# Fitting a nanobody to restriction endonuclease subunit S

A site that mixes greasy side chains with polar and charged ones asks two things of a binder: cover the hydrophobic surface closely, and supply partners for the polar groups that lose their water. The site considered here, on restriction endonuclease subunit S from Staphylococcus aureus, is such a mixture.

Target sequence, possibly a single domain: MEDIASQVYGGGTPNTKIKEFWNGDIPWIQSSDVKVNDLILQQCNKFISKNSIELSSAKLIPANSIAIVTRVGVGKLCLVEFDYATSQDFLSLSSLKYDKLYSLSSLLYTMKKISANLQGTSIKGITKKELLDSIIKIPHNLEEQQKIGELFYKIDKYISFNKCKIEMLKSLKQGLLQKMFI

Starting nanobody (VHH): DVQLVESGGGLVQAGGSLRLSCAASGFTFSLTVMYWGRQAPGKGREWVSGIRADNGKTAYASSVKGRFTISRDNAKNTLYLQMNNLKPEDTALYYCVKDPQEADDDDYYPDDVDYWGQGTQVTVSS

Modelled complex:
């Protein structure tokens, strides 16, 4: 894990009682903003000010980083294509050394394994050290990385789309049953 | 018990200066982010300035930037606000405020509350 990125950032939550800290242009990401079926983050709900960065543990994280939830929803992650900050529940991998889509897919697989190992324990998170010590297999060839990353990204999007379609059909069926059997 | 006792307020003419002090006790001041806040008559509470414990970085509301200077003396557990070129709109009750978290703590618990002092009145006459 440590070899995949040149820089690693933690996060923080600016003081929520200071309205000026939450009236700015810096996207601030919390665990609820990260959806399992949307691996590239499109938008977030909260924005913080530069003053909040100066006066809190929040950090400005450069674009094209992977944000990983380390507690409260461990196993969720996303690629963030803009500059951002996060809550304390994240570790962000920045200045990726390998293809960003490959890195995203590889980390998703690794996080699924880590999440499975946490089941059956009282542990609700993963430390920075434990995450960074995880082993990730990296192909030598950048073109191979890009092809693998694109393939798995497309497969994951297709799986997500079909899951949504199934839920829509279930809802339609339930509504028709209610209407037909009043 | 957390205690924050402000002093140094008073009546001053526009363009004048005041220095506020806040004596802090009941917590590890040297590890704690501190703020000044204020409340003008008929308005809500407003953040004015802050100073970090770990690196001494400061920040200011745009309305006071360049006129006010926040500082701290960790040996005396004292927070200061130097207010220069005071304007009538600076008239308010000024509060010393303790952030609920220590500066080098990576964990944040959102249900924690800020601690506010009793305040010291600053009145700027035109």
């Amino acid at each position: 894990m440590e070899d995949i990125a040149s820089q690693v950032y933690g996060g923080g939550t600016p003081n929520t009682k200071i309205k000026e800290f939450w009236n700015g242009d810096i996207p601030w990401i919390q665990s609820s903003d990260v959806k399992v079926n949307d691996l590239i983050l499109q938008q977030c709900n909260k924005f913080i000010s530069k003053n909040s960065i100066e006066l809190s543990s929040a950090k400005l994280i450069p674009a094209n980083s992977i944000a990983i939830v380390t507690r409260v929803g461990v196993g969720k992650l996303c690629l963030v294509e803009f500059d951002y900050a996060t809550s304390q529940d994240f570790l962000s991998l920045s200045s990726l050394k390998y293809d960003k889509l490959y890195s995203l897919s590889s980390l998703l697989y690794t996080m699924k394994k880590i999440s499975a190992n946490l089941q059956g324990t009282s542990i609700k998170g993963i430390t920075k050290k434990e995450l960074l010590d995880s082993i990730i297999k990296i192909p030598h060839n950048l073109e191979e990385q890009q092809k693998i990353g694109e393939l798995f990204y497309k497969i994951d999007k297709y799986i997500s789309f079909n899951k949504c379609k199934i839920e829509m059909l279930k809802s339609l069926k339930q509504g028709l049953l209610q209407k037909m059997f009043i | 018990d957390v205690q924050l006792v402000e002093s140094g307020g008073g009546l001053v003419q526009a363009g004048g200066s005041l220095r506020l002090s806040c004596a802090a006790s009941g917590f590890t001041f040297s590890l704690t982010v501190m703020y000044w806040g204020r409340q003008a008559p008929g308005k809500g509470r407003e953040w004015v300035s802050g100073i970090r414990a770990d690196n001494g970085k400061t920040a200011y509301a745009s309305s006071v930037k360049g006129r006010f200077t926040i500082s701290r003396d960790n040996a005396k557990n004292t927070l200061y606000l130097q207010m220069n070129n005071l304007k009538p709109e600076d008239t308010a009750l000024y509060y010393c405020v303790k952030d609920p978290q220590e500066a080098d703590d990576d964990d944040y618990y959102p249900d924690d509350v800020d601690y506010w002092g009793q305040g010291t009145q600053v009145t700027v006459s035109s």

Numbering runs sequentially along each chain and follows no antibody scheme. The target's helices present Glu20, Phe21, Asn51, Glu54 and Leu55, while its loops present Thr13, Asn15, Lys17, Ile18, Arg71 and Gln88, among others. None of these binders has been made or tested, and all structures and binding effects are predictions. Each design adds one substitution to the best design so far and is compared with it.

## Gly50Leu

Does Gly50Leu tend to improve or spoil binding to the target?

It is predicted to spoil it. Gly50, in the binder's CDR2, only grazes target Leu55, and with leucine there the binder has no reliable modelled pose. A hydrophobic neighbour might seem to invite leucine, but the close approach probably leaves no room for it.

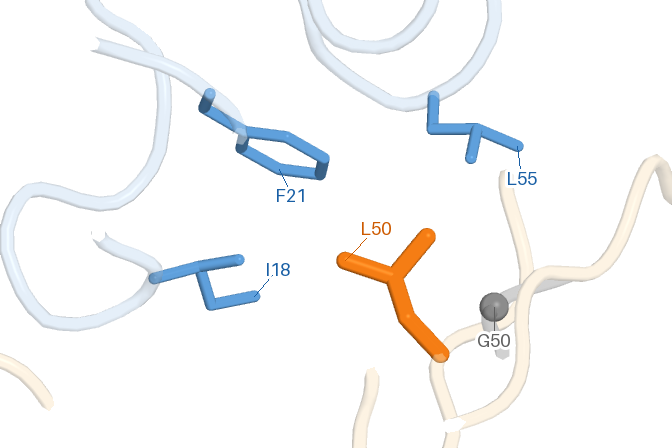
Gly50Leu beside target Ile18, Phe21 and Leu55, with the old side chain gray, the new one orange and target residues blue. In every panel, a dashed line is a polar contact in that particular model; the description keeps to bonds found in a majority of the models.

## Gly50Tyr

Relative to the best design so far, is Gly50Tyr a tighter or a looser binder?

Looser, by prediction. Glycine's faint contact with target Leu55 again gives way to an uncertain pose. A branched side chain and an aromatic one both fare badly, which suggests that bulk is the problem, though glycine's backbone freedom may also matter.

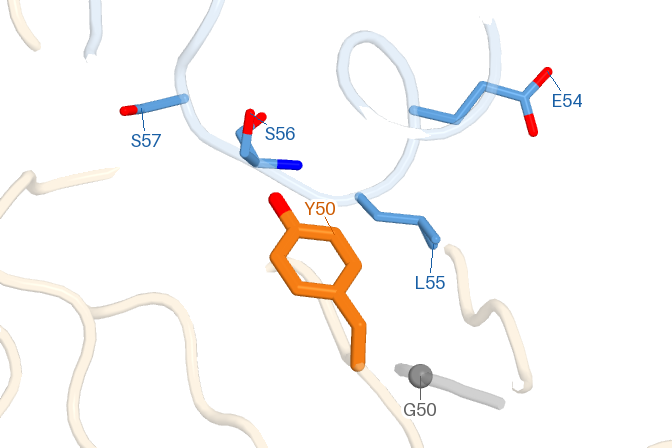
Gly50Tyr with target Glu54, Leu55, Ser56 and Ser57.

## Tyr35Asp

Suppose Tyr35Asp were present. Would the nanobody become a poorer binder?

Yes, a poorer one is expected. Tyr35, in CDR1, rests against target Ile18, Phe21 and Leu55, whereas the aspartate design finds no dependable placement. The likely cost is twofold: a broad ring is lost, and a charge is set against a hydrophobic patch.

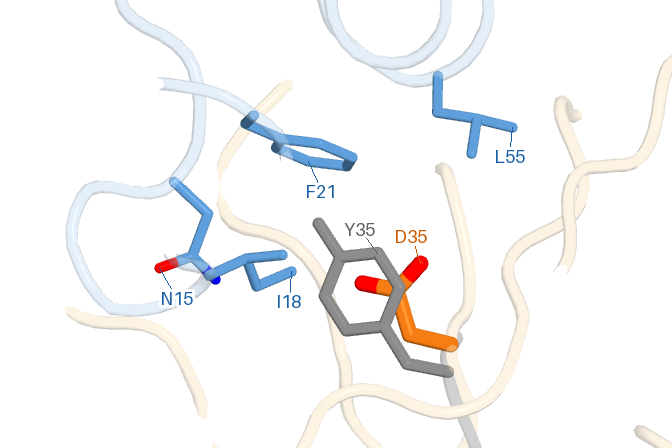
Tyr35Asp with target Asn15, Ile18, Phe21 and Leu55.

## Ala59Met

Is it true that Ala59Met would leave binding unaffected?

No, predicted binding drops. Ala59, in CDR2, fits against target Asn51 and Leu55, and methionine leaves the pose in doubt. Alanine's methyl group may already fill the space, so that even a flexible extension crowds the helix.

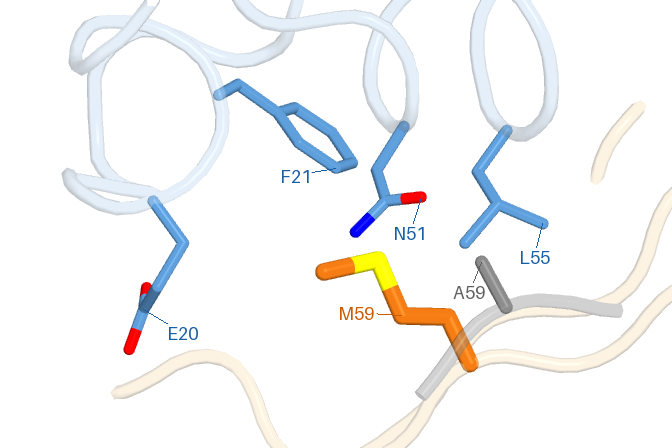
Ala59Met with target Glu20, Phe21, Asn51 and Leu55.

## Asp114Glu

Does Asp114Glu tend to help or harm binding?

It seems to do neither in the prediction. Asp114, in CDR3, hydrogen-bonds to target Asn15. Glutamate keeps that bond and also reaches far enough to lean on target Lys17, but an added contact need not be an added benefit. Asp114 stays.

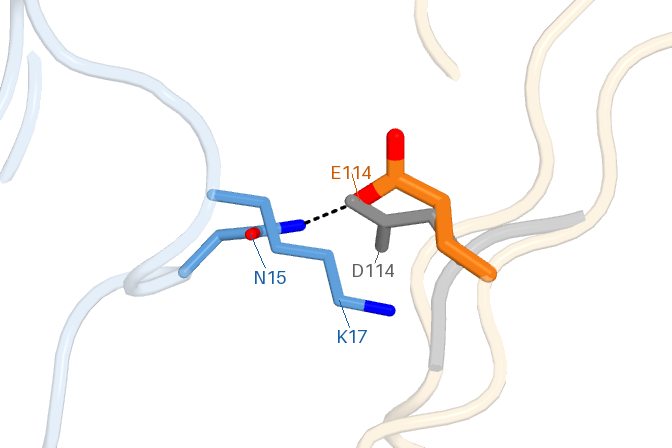
Asp114Glu with target Asn15 and Lys17.

## Asp99Leu

Is the Asp99Leu design a tighter or a looser binder than the best so far?

It is modelled as looser. Asp99, in CDR3, also hydrogen-bonds to target Asn15, and the leucine design cannot be placed with confidence. Leucine's side chain cannot accept a hydrogen bond, so it plausibly leaves the target's amide short of a partner.

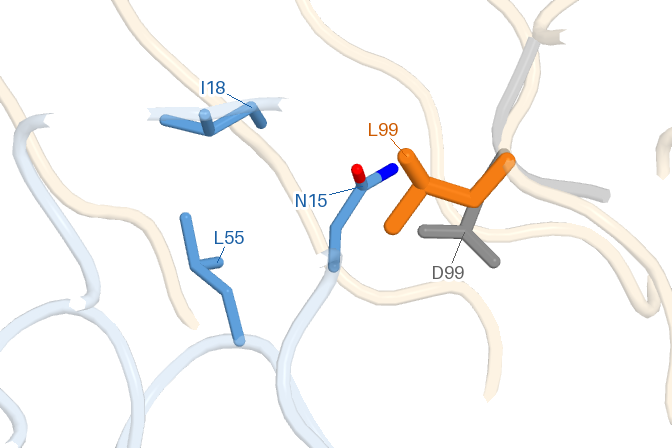
Asp99Leu, laid onto the earlier design's pose, with target Asn15, Ile18 and Leu55.

## Ala59Asp

With Ala59Asp, would the nanobody become a poorer binder?

Yes, according to the prediction. Alanine's fit against target Asn51 and Leu55 is replaced by no clear binding arrangement. Aspartate could in principle pair with an asparagine, but like methionine it is larger than alanine, and it would probably also bury a charge beside Leu55.

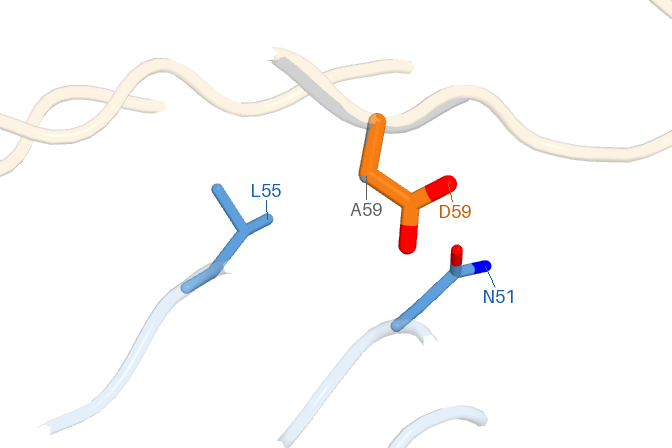
Ala59Asp, laid onto the earlier design's pose, with target Asn51 and Leu55.

## Pro110Glu

Would Pro110Glu leave binding unaffected?

No, predicted binding rises. Pro110, in CDR3, has no lasting contact with the target. Glutamate only brushes target Lys17, but the backbone of binder Asp112 gains a hydrogen bond to that lysine. Removing proline's ring may let the loop settle differently, and a negative charge may suit the lysine's surroundings, although no salt bridge appears. Glu110 is carried forward.

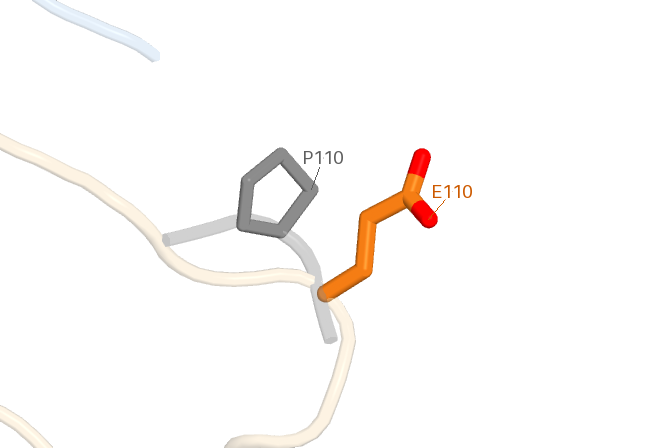
Pro110Glu, with no target residue close enough to be drawn.

## Asp106Ser

Does Asp106Ser tend to improve or spoil binding?

Neither, as far as the prediction shows. Aspartate and serine at this CDR3 position both just skim target Gln88. The charge apparently contributes little at the edge of the interface, and Asp106 is retained.

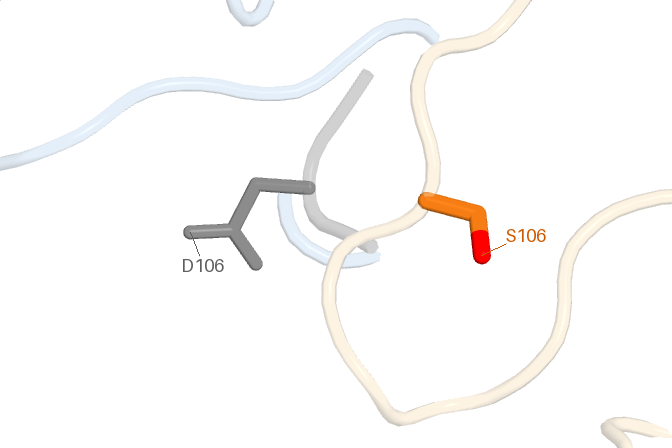
Asp106Ser, with the old binder laid onto the new pose and no target residue close enough to be drawn.

## Ala59Leu

Compared with the best design so far, does Ala59Leu bind more tightly or more loosely?

Far more loosely, by prediction. Where alanine nestles against target Asn51 and Leu55, leucine yields no trustworthy pose. Methionine, aspartate and leucine differ in chemistry but all exceed alanine in size, so limited space is the simplest common explanation.

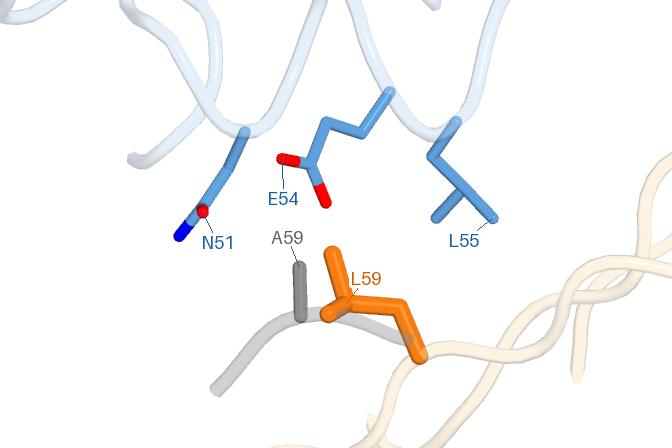
Ala59Leu with target Asn51, Glu54 and Leu55.

## Asp114His

Suppose Asp114His were present. Would this be a poorer binder?

Yes, a much poorer one is predicted. Aspartate hydrogen-bonds to target Asn15, while the histidine design has no settled pose. Histidine can form hydrogen bonds too, but its rigid ring may be unable to adopt a geometry that both aspartate and glutamate reach.

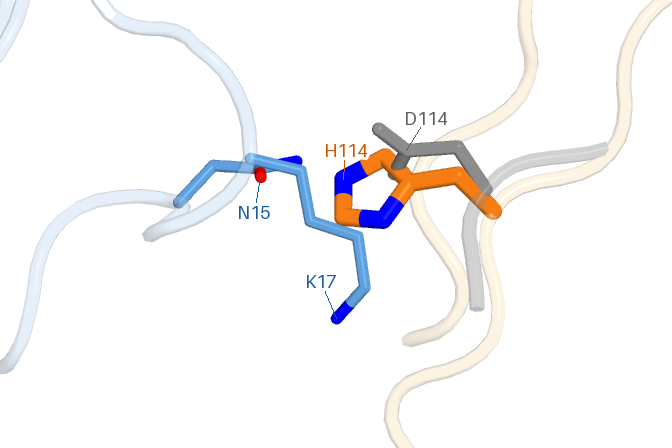
Asp114His, laid onto the earlier design's pose, with target Asn15 and Lys17.

## Gln101Arg

Is it true that Gln101Arg would make no difference to binding?

No, computed binding rises. Gln101, in CDR3, makes no consistent target contact, whereas arginine hydrogen-bonds to the backbone of target Thr13. Its length and donor groups suit an exposed backbone carbonyl, which probably explains the gain. The design improves even though binder Asp112 loses its backbone bond to target Lys17. Arg101 is kept alongside Glu110.

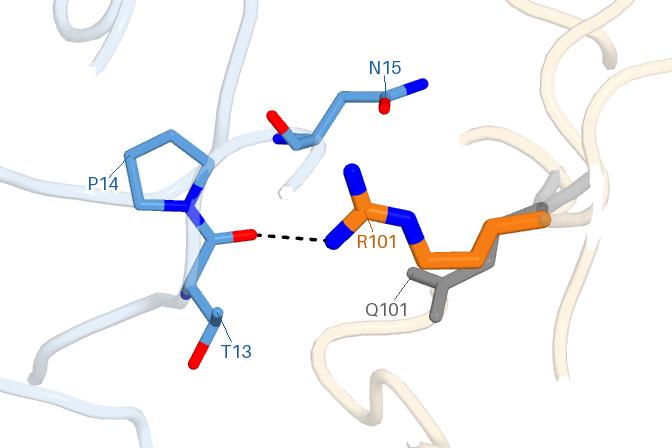
Gln101Arg with target Thr13, Pro14 and Asn15.

## Tyr109Asp

Does Tyr109Asp tend to strengthen or weaken binding?

It is expected to do neither. This CDR3 position holds no steady contact with the target as either tyrosine or aspartate, which may be why so large a chemical change is tolerated. Neighbouring binder Tyr108 stops resting on target Asn15, without evident cost. Tyr109 stays.

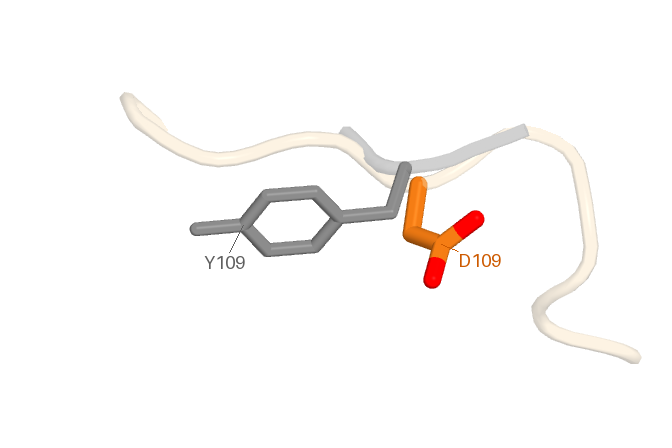
Tyr109Asp, with no target residue close enough to be drawn.

## Asp107Glu

Is the Asp107Glu design tighter or looser than the best so far?

Neither, since its predicted affinity is about the same. Asp107, in CDR3, forms a salt bridge with target Arg71. Glutamate preserves the bridge and adds contact with target Gln88. Either acid seems able to reach the long, flexible arginine, and Asp107 remains.

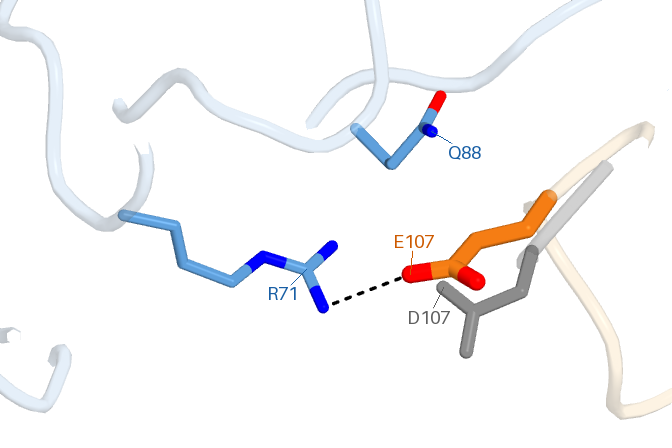
Asp107Glu with target Arg71 and Gln88.

## Asp114Asn

If Asp114Asn were present, would the nanobody become a poorer binder?

No, it is predicted to be a better one. Both residues hydrogen-bond to target Asn15, so the contacts alone do not explain the gain. Asparagine keeps aspartate's compact shape, can donate as well as accept, and may be cheaper to strip of water. With glutamate tolerated and histidine disfavored, the position seems to need a polar group of suitable shape more than a charge. Asn114 is carried forward.

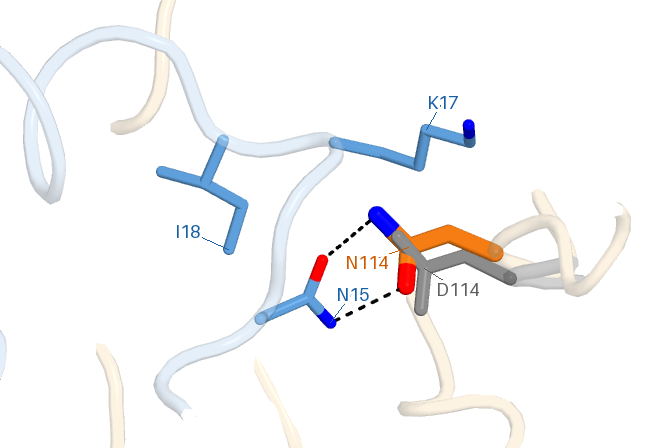
Asp114Asn with target Asn15, Lys17 and Ile18.

## Thr58Ser

Is it true that Thr58Ser would leave binding unaffected?

Yes, it is essentially unaffected in the prediction. Threonine and serine at this CDR2 position both make only glancing contact with target Glu54 and Leu55, so the methyl group appears dispensable. Binder Tyr35 loses its contact with Leu55 without an evident penalty. Thr58 is retained.

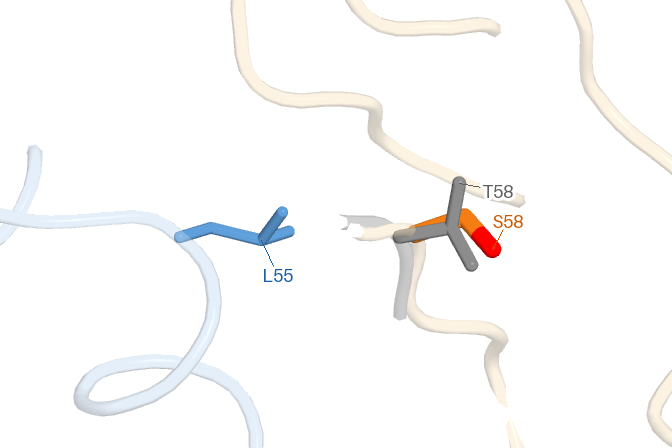
Thr58Ser with target Leu55.

## Gln101Arg/Pro110Glu/Asp114Asn

The best design overall carries these three CDR3 substitutions. It is predicted to bind far better than the starting nanobody, with moderate confidence in the modelled interface.

Final sequence: DVQLVESGGGLVQAGGSLRLSCAASGFTFSLTVMYWGRQAPGKGREWVSGIRADNGKTAYASSVKGRFTISRDNAKNTLYLQMNNLKPEDTALYYCVKDPREADDDDYYEDDVNYWGQGTQVTVSS

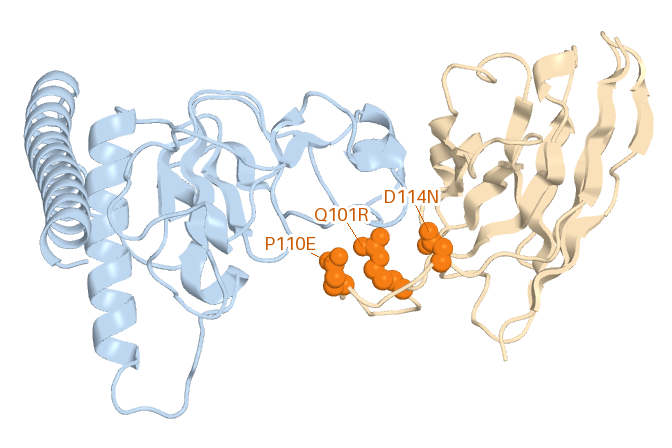
The final complex, with the target pale blue, the binder pale orange and the Gln101Arg/Pro110Glu/Asp114Asn side chains as orange spheres.

## What this target wants from a binder

Over the target's hydrophobic patch of Ile18, Phe21 and Leu55, the predictions favor aromatic cover beside very small residues. Binder Tyr35 and framework Trp47 supply the cover, while Gly50 and Ala59 appear to allow a close approach. Around them, binder Lys57 forms a salt bridge with target Glu54, Arg52 bonds to the backbone of target Ser56, and the Tyr60 backbone bonds to target Asn51. These three residues and Trp47 are never varied, so their roles rest on modelled contacts alone.

Along the target's loops, the predictions favor well-placed polar groups. Target Asn15 is the hub, hydrogen-bonding in the final design to binder Tyr35, Asp99, Tyr108 and Asn114, with Tyr108 also engaging target Thr13 and Thr16. The favored choices in CDR3 are a compact neutral amide at 114, arginine at 101 to reach the Thr13 backbone, and glutamate in place of proline at 110, whose backbone ends up bonded to target Lys17. Either acid at 107 pairs with target Arg71, and binder positions 58, 106 and 109 tolerate the substitutions tried.

The predictions argue against larger side chains at binder positions 50 and 59, aspartate in place of the Tyr35 ring, and leucine at 99 or histidine at 114, where the binder meets target Asn15.